The target was the phosphatase domain of a PNKP-type polynucleotide kinase protein from Enterobacterales. Its site was a patch of helix and neighbouring strand, mixing hydrophobic and charged side chains. The binder was a nanobody, numbered sequentially along its chain rather than by an antibody scheme.

Target sequence: MQKAIIFDLDGTLANIESRRAYLTNNPKDWEGFFQGIIHDKPNQPVITLYKIIANDKDHKMIIVSGRPDKYKNESIAWLKKHGISYDFLYMRKHGDRRADYLIKREILNGIIAEGIEVTLTIDDRNSVVQMWREHGITCLQCADGDF

Starting nanobody: QVQLQESGGGLVQAGGSLRLSCAASGSGSIIFLMGWYRQAPGKEREFVAGIGLIGTTYYADSVKGRFTISRDNAKNTVYLQMNSLKPEDTAVYYCAVATAVNLREGLFSTSSMDYWGQGTQVTVSS

The predicted pose of the binder on its target:
């Protein structure tokens, strides 16, 4: 059976601290927030883990992100800039405003339906971490995710 | 909401080849499954080939080794390359997609597919 490991992007592979200022505006500047993607600093400990796992070649490397796919090109550019290769990248469809855990649950169901065993996930957001664990999947929560 | 546009059908001699295409537009959701079905006159619609989000392919026994399914996720388009065609392949071929997966149903059962194309005629002459 083909195995896979799922990594989140914002707050997991990418450090979004430089973009948080866009969300302190009233109203929040979501466009500025997402347009700053290319300038994110890498979360180096998580990327180191990612690259060690990817080099093993035993797992498909899947990135699943709550970012709207309107910003897919910026996300791909950032991943390339930091040397992060992946087998699959799945993103929220632009305009889908549902909670992250609902979007990621749908993607998980699609992956499982094709006979892929997801053995591990890495994520930071509490609600998403809970969703992974409720599906019986080990999740490494890489940062405080109360948001 | 999802609209499917099939193309590539036609008349071909036995032993020949055709390539069907189906482009999906208007989806506000990820397309998880894309498939081809066919219906000959007086027969029930039957599964031909399917492809999942990560590229896993599925084939009816009657077409294995002759037909190849593929998808282009950037274009939301599914293709069916049909080689070594036989007169019994004559049918209306339908494209179908699913925007959700229910793990308790057959993966490519007709009830699992959310949107259907208008169909394209494939006729294989002897």
């Amino acid at each position: 059976m083909q195995k896979a490991i799922i990594f989140d992007l914002d707050g997991t592979l990418a450090n979004i601290e430089s973009r948080r200022a866009y969300l302190t505006n009233n109203p929040k500047d979501w466009e500025g927030f997402f347009q700053g993607i290319i300038h994110d600093k890498p979360n180096q400990p998580v990327i180191t883990l990612y690259k060690i796992i990817a080099n093993d070649k035993d797992h498909k490397m899947i990135i699943v992100s709550g970012r709207p796919d309107k910003y897919k090109n910026e996300s791909i550019a950032w991943l390339k800039k930091h040397g992060i290769s992946y087998d699959f990248l799945y993103m929220r469809k632009h305009g889908d405003r549902r909670a992250d855990y609902l979007i990621k649950r749908e993607i998980l169901n699609g992956i499982i339906a094709e006979g892929i065993e997801v053995t591990l996930t890495i994520d930071d957001r509490n609600s998403v971490v809970q969703m992974w664990r409720e599906h019986g999947i080990t999740c490494l929560q890489c940062a405080d995710g109360d948001f | 909401q999802v609209q499917l546009q099939e193309s590539g059908g036609g008349l071909v001699q036995a032993g020949g080849s055709l390539r069907l295409s189906c482009a999906a537009s208007g989806s506000g959701s990820i397309i998880f499954l894309m498939g081809w079905y066919r219906q000959a006159p007086g027969k029930e619609r039957e599964f031909v080939a399917g492809i999942g989000l990560i590229g896993t392919t599925y084939y009816a026994d009657s077409v294995k080794g002759r037909f190849t399914i593929s998808r282009d996720n950037a274009k939301n388009t599914v293709y069916l390359q049909m080689n070594s065609l036989k007169p019994e392949d004559t049918a209306v071929y339908y494209c179908a997609v699913a925007t959700a997966v229910n793990l308790r149903e057959g993966l490519f059962s007709t009830s699992s597919m959310d949107y259907w194309g208008q169909g394209t005629q494939v006729t294989v002459s002897s």

All structures and binding effects were computed, and none was measured. Initially, binder Ile30 and Phe32 in CDR1 lay around target Ile107, binder Leu53, Ile54 and Thr56 in CDR2 hydrogen-bonded to target Glu114, and binder Leu103 in CDR3 rested on target Ile112 and Ala113. Each variant carried replacements in the binder and was compared with the template, the best design up to that point.

G28S in CDR1 left the ranking essentially unchanged. Glycine had only grazed target Lys93, and serine added just a faint touch on target Asp96, so the position appeared peripheral in this pose. The template stayed.

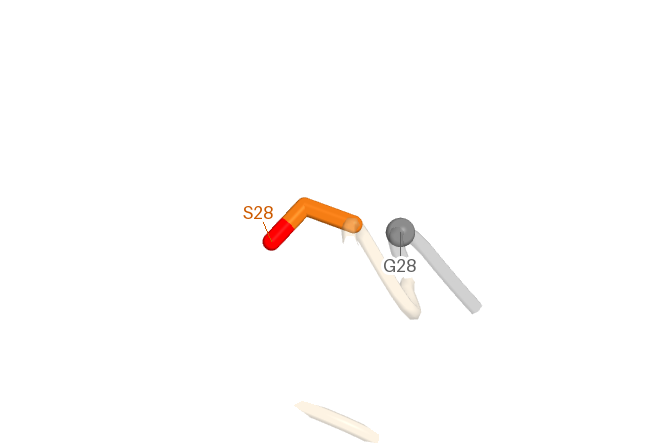
G28S, with no target residue near enough to draw; close-ups show the old side chain in gray, the new one in orange and target residues in blue. Throughout, dashed lines are the polar contacts of just the one model drawn; the text counts only contacts that most of the models share.

L53V in CDR2 ranked far lower and was discarded. Leucine had lain against target Tyr90 while its backbone hydrogen-bonded to target Glu114. With valine, the complex could not be placed reliably. A shorter side chain branching next to the backbone may have been unable to support both interactions.

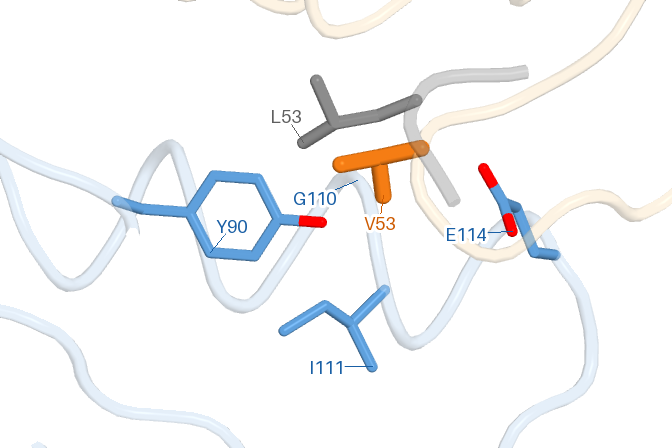
L53V with target Tyr90, Gly110, Ile111 and Glu114.

F32Y in CDR1 was predicted to improve binding and became the template. The ring kept its contacts with target Glu106, Ile107 and Gly110, and tyrosine added a hydrogen bond to Glu106. The hydroxyl probably helped by giving that carboxylate a partner without sacrificing aromatic packing.

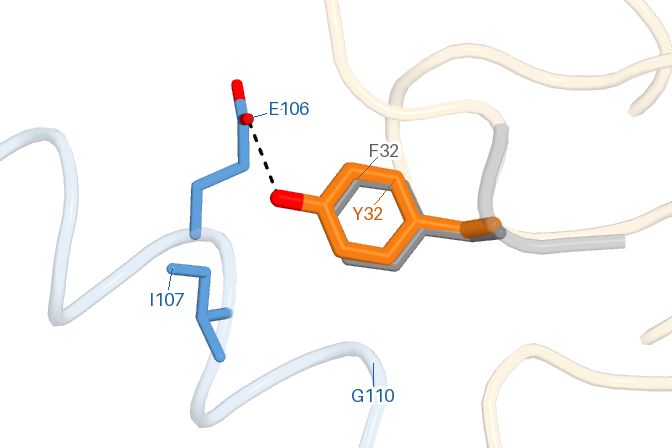
F32Y with target Glu106, Ile107 and Gly110.

The variant combining I30L, T99S and L103F scored far below the template and was dropped. Binder Ile30 had packed against target Lys93 and Ile107, and binder Leu103 against target Asn109, Ile112 and Ala113, whereas binder Thr99 had only brushed target Glu106. No dependable pose emerged, and the loss could not be assigned to one replacement.

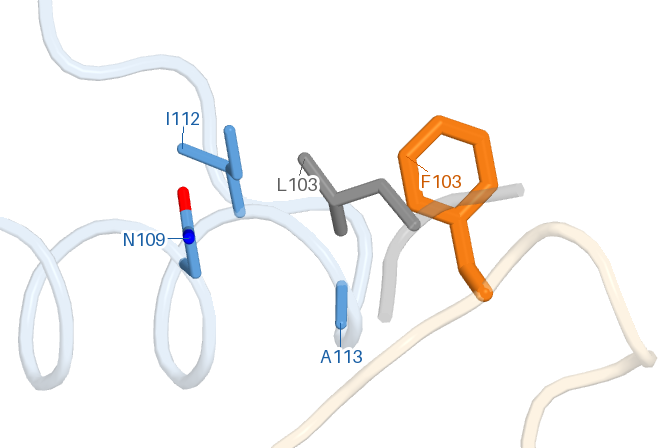
L103F, overlaid on the earlier design's pose, with target Asn109, Ile112 and Ala113.

With I54M in CDR2, predicted affinity rose, and the variant became the template. Methionine retained the contacts with target Phe88, Glu114 and Ile116, including the backbone hydrogen bond to Glu114, and exchanged target Tyr90 for Ile111. Binder Val101 also gained contact with target Asn109. A longer, flexible side chain plausibly fitted this largely hydrophobic pocket between strand and helix better.

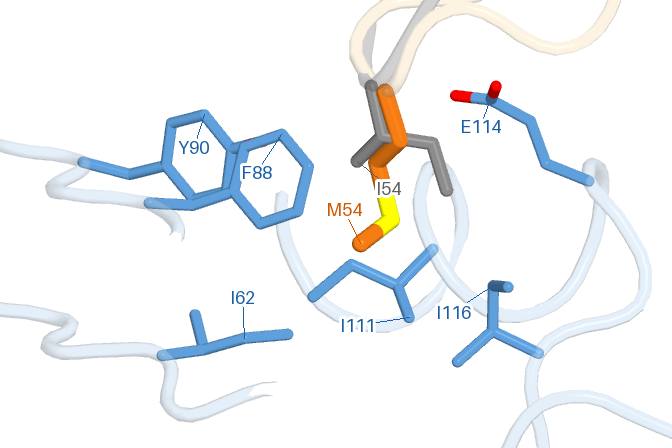
I54M with target Ile62, Phe88, Tyr90, Ile111, Glu114 and Ile116.

Y32F, Y58F and L103Y together ranked much lower and were not kept. Binder Phe32 preserved the ring packing but lost the hydrogen bond to target Glu106. Binder Tyr103 only skimmed the helix on which leucine had packed, while position 58 in CDR2 remained marginal. Either loss could have contributed.

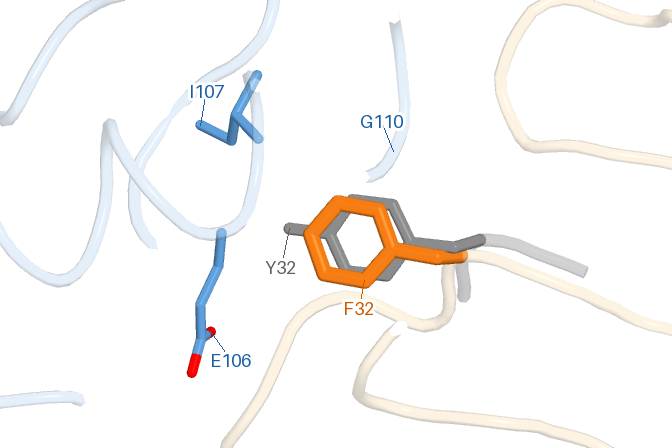
Y32F with target Glu106, Ile107 and Gly110.

L53K, M54R and L103M were jointly predicted to impair binding severely, and the template stood. No reliable pose was found. Positive charges near target Glu114 might seem attractive, but binder positions 53 and 54 had packed against target Tyr90, Phe88 and isoleucines. Burying charge there was probably costly, although no replacement was isolated.

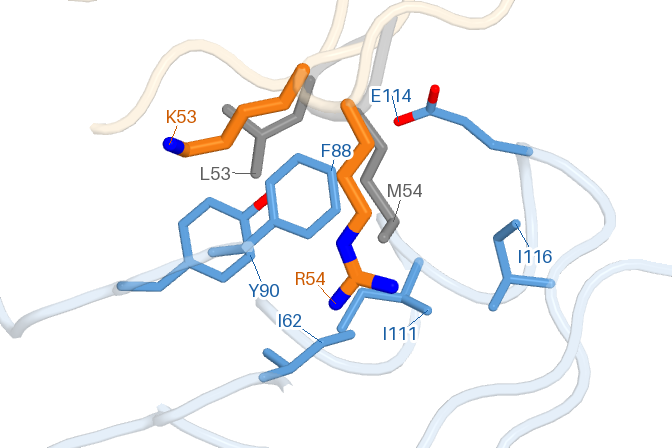
M54R and L53K, overlaid on the earlier design's pose, with target Phe88, Tyr90, Ile111, Glu114 and Ile116.

L103Y alone scored far below the template and was set aside. Tyrosine lay on target Gly110, giving up leucine's contacts with target Asn109, Ile112 and Ala113. Side-chain hydrogen bonds from binder Tyr32 to target Glu106 and from binder Thr56 to target Glu114 disappeared, although Thr56 gained one to the Glu114 backbone. In this template, the larger ring seemed to unsettle the other loops.

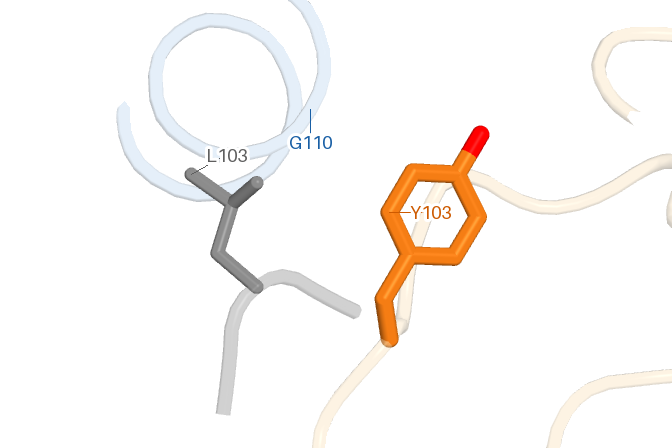
L103Y with target Gly110, the old binder overlaid on the new pose.

With T99R in CDR3, the modelled interface deteriorated sharply, so threonine was retained. Like threonine, arginine made only glancing contact with target Glu106 and formed no salt bridge. Binder Tyr32 lost its hydrogen bond to that glutamate, suggesting an indirect disturbance by the long side chain.

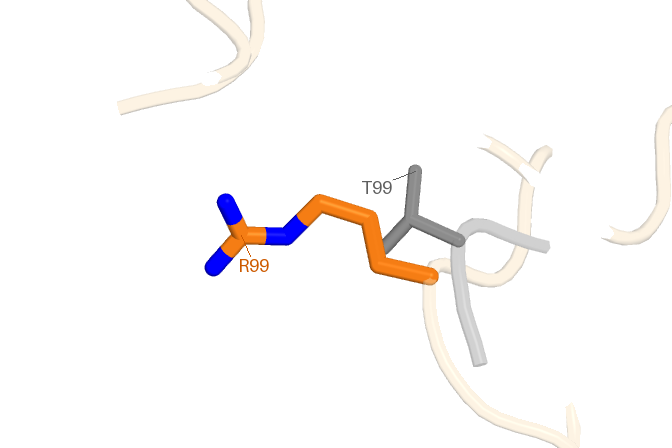
T99R, with no target residue near enough to draw.

G55Y in CDR2 ranked about level with the template and was not adopted. Glycine's backbone hydrogen bond to target Glu114 gave way to light contact with target Phe88 and Glu114. Binder Met54 gained target Ile62, while binder Val101 lost target Asn109. These changes may have offset one another.

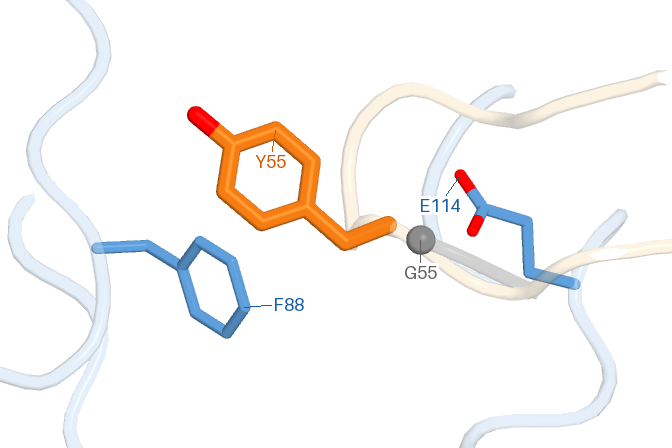
G55Y with target Phe88 and Glu114.

Y58F, L103Y and G106S together ranked higher and formed the new template. The pose shifted. Binder Tyr103 lay on target Gly110, binder Phe58 remained marginal, and binder Ser106 in CDR3 made no lasting target contact. In CDR1, Ile30 left target Ile107 for Lys72, the Gly28 backbone hydrogen-bonded to target Lys72, and Ser29 bonded to target Lys93. Binder Tyr32 left target Glu106 to pack on target Tyr90 and hydrogen-bond to the backbone of target Met91.

Since L103Y alone had ranked far lower, its effect depended on the accompanying replacements. Ser106 may have altered the shape of CDR3, but no variant isolated it, and the contacts did not reveal what caused the shift.

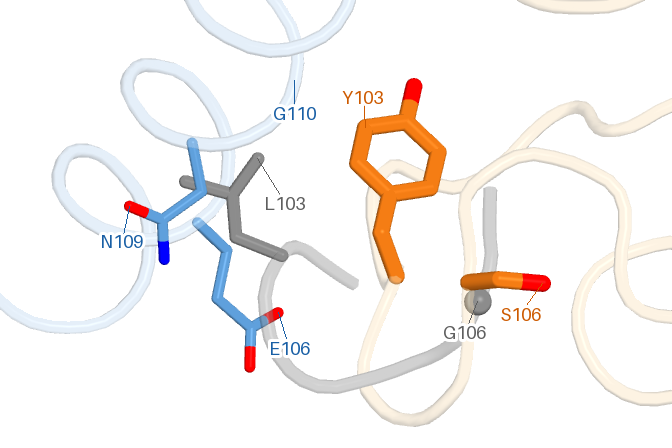
L103Y and G106S with target Glu106, Asn109 and Gly110, the old binder overlaid on the new pose.

When Y32F was made alone, predicted affinity fell steeply, and tyrosine was kept. Without the hydroxyl, the hydrogen bond to the target Met91 backbone was lost and the ring returned to target Glu106, Ile107 and Gly110. The pose shifted, and the contacts of binder residues 28 to 30 with target Lys72 and the Ser29 bond to target Lys93 vanished. The hydroxyl thus appeared to hold CDR1 in position.

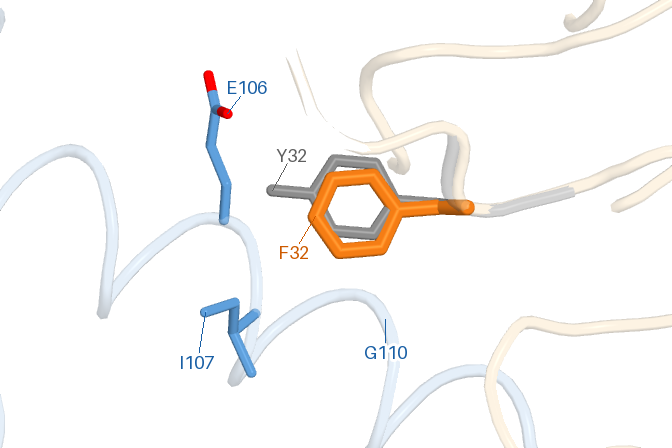
Y32F with target Glu106, Ile107 and Gly110, the old binder overlaid on the new pose.

The combination of Y32F, M54Y and A100V ranked far lower and was discarded. In a different pose, binder Phe32 lay on the target helix, binder Tyr54 lacked methionine's contacts with target Ile62, Phe88 and Ile116, and binder Val100 lost alanine's contact with target Lys93. Because Y32F alone caused a large drop, the other replacements could not be judged separately.

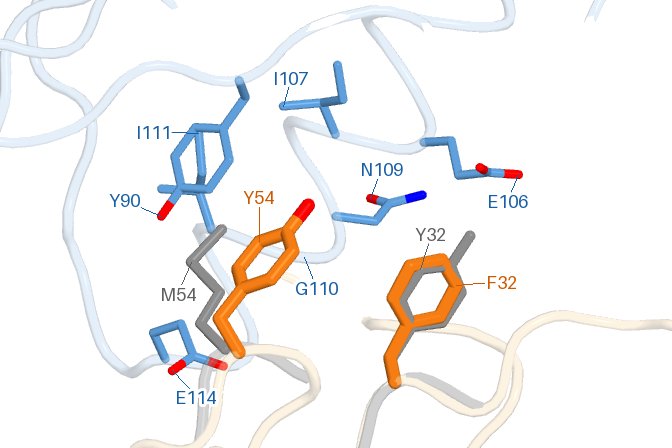
M54Y and Y32F with target Tyr90, Glu106, Gly110, Ile111 and Glu114, the old binder overlaid on the new pose.

S29Y in CDR1 made no clear difference to predicted binding, and the template stayed. Serine's hydrogen bond to target Lys93 was lost, and the tyrosine backbone took over the bond to target Lys72 from binder Gly28. The Ser29 bond therefore seemed dispensable.

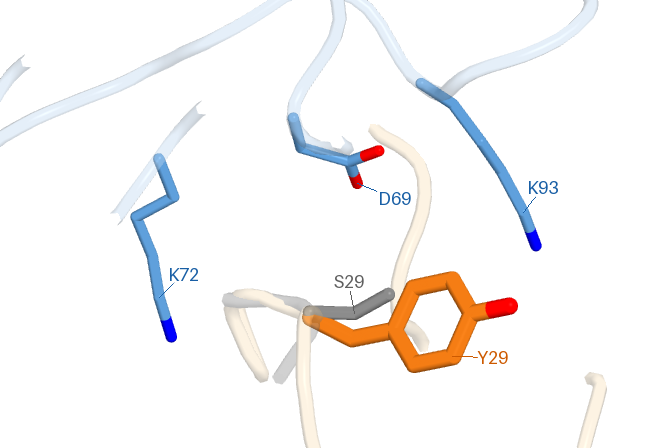
S29Y with target Asp69, Lys72 and Lys93.

Y32W scored far below the template and was not carried forward. Tryptophan lay on target Ile107 and Gly110 instead of Tyr90 and made no bond to the target Met91 backbone. The pose shifted, and CDR1 lost its hold on target Lys72 despite new CDR3 packing on target Ile112 and Ala113. As with phenylalanine, an aromatic ring apparently could not stand in for the hydroxyl.

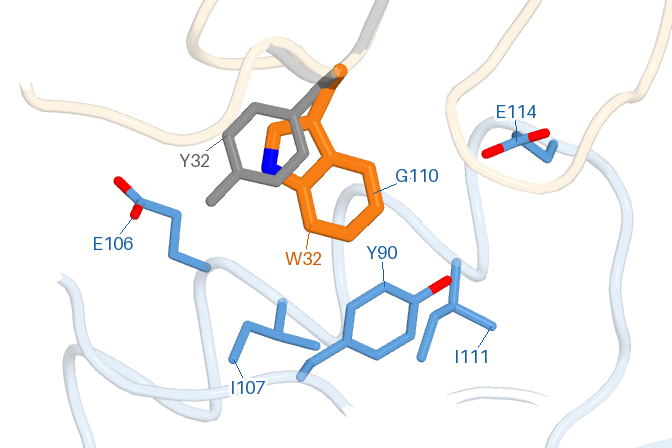
Y32W with target Tyr90, Ile107 and Gly110, the old binder overlaid on the new pose.

With G28S, Y32F and M54Y, the modelled interface deteriorated markedly, and the template was retained. The pose shifted, binder Ser28 lacked glycine's backbone bond to target Lys72, and binder Phe32 again moved to the helix. Binder Tyr54 missed target Ile62, Phe88, Ile111 and Ile116. Y32F could have accounted for the drop, leaving the other effects unresolved.

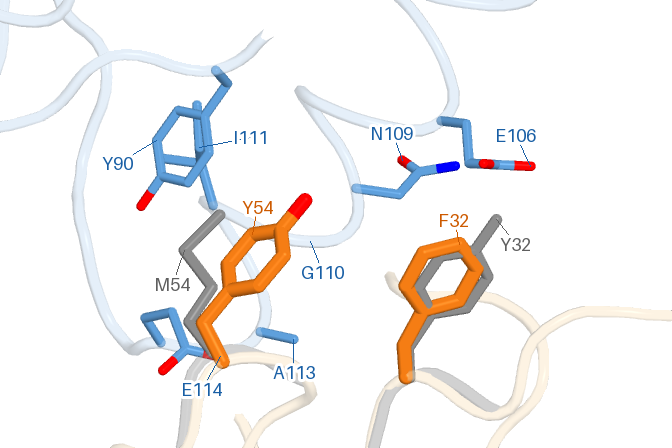
M54Y and Y32F with target Tyr90, Glu106, Asn109, Gly110 and Glu114, the old binder overlaid on the new pose.

The best design overall carried F32Y, I54M, Y58F, L103Y and G106S. It ranked far higher than the starting nanobody, and its interface was predicted with confidence.

Final nanobody: QVQLQESGGGLVQAGGSLRLSCAASGSGSIIYLMGWYRQAPGKEREFVAGIGLMGTTFYADSVKGRFTISRDNAKNTVYLQMNSLKPEDTAVYYCAVATAVNYRESLFSTSSMDYWGQGTQVTVSS

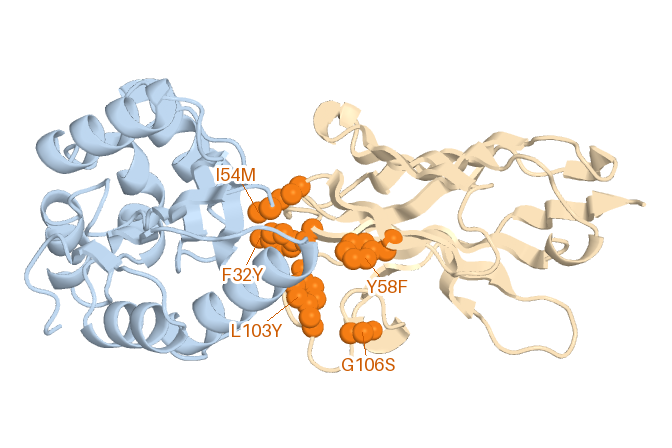
The whole final complex, with the target in pale blue, the binder in pale orange and side chains that differ from the start as orange spheres.

The predictions favored an interface carried mainly by CDR1 and CDR2. Binder position 32 called for tyrosine, with its ring on target Tyr90 and a hydrogen bond to the target Met91 backbone. Position 53 favored leucine against target Phe88 and Tyr90, and position 54 a flexible hydrophobic methionine reaching target Ile62, Ile111 and Ile116. Both joined binder Thr56 in hydrogen-bonding to target Glu114. Binder Ile30 supplied packing on target Lys72, Leu89 and Met91, while positions 29 and 55 each tolerated tyrosine without gain in the templates tested.

The predictions disfavored phenylalanine or tryptophan at binder position 32, valine at 53, arginine at 99 and, less certainly, positive charges at 53 and 54. Tyrosine at 103 was favored only alongside Phe58 and Ser106, with Tyr32 in place.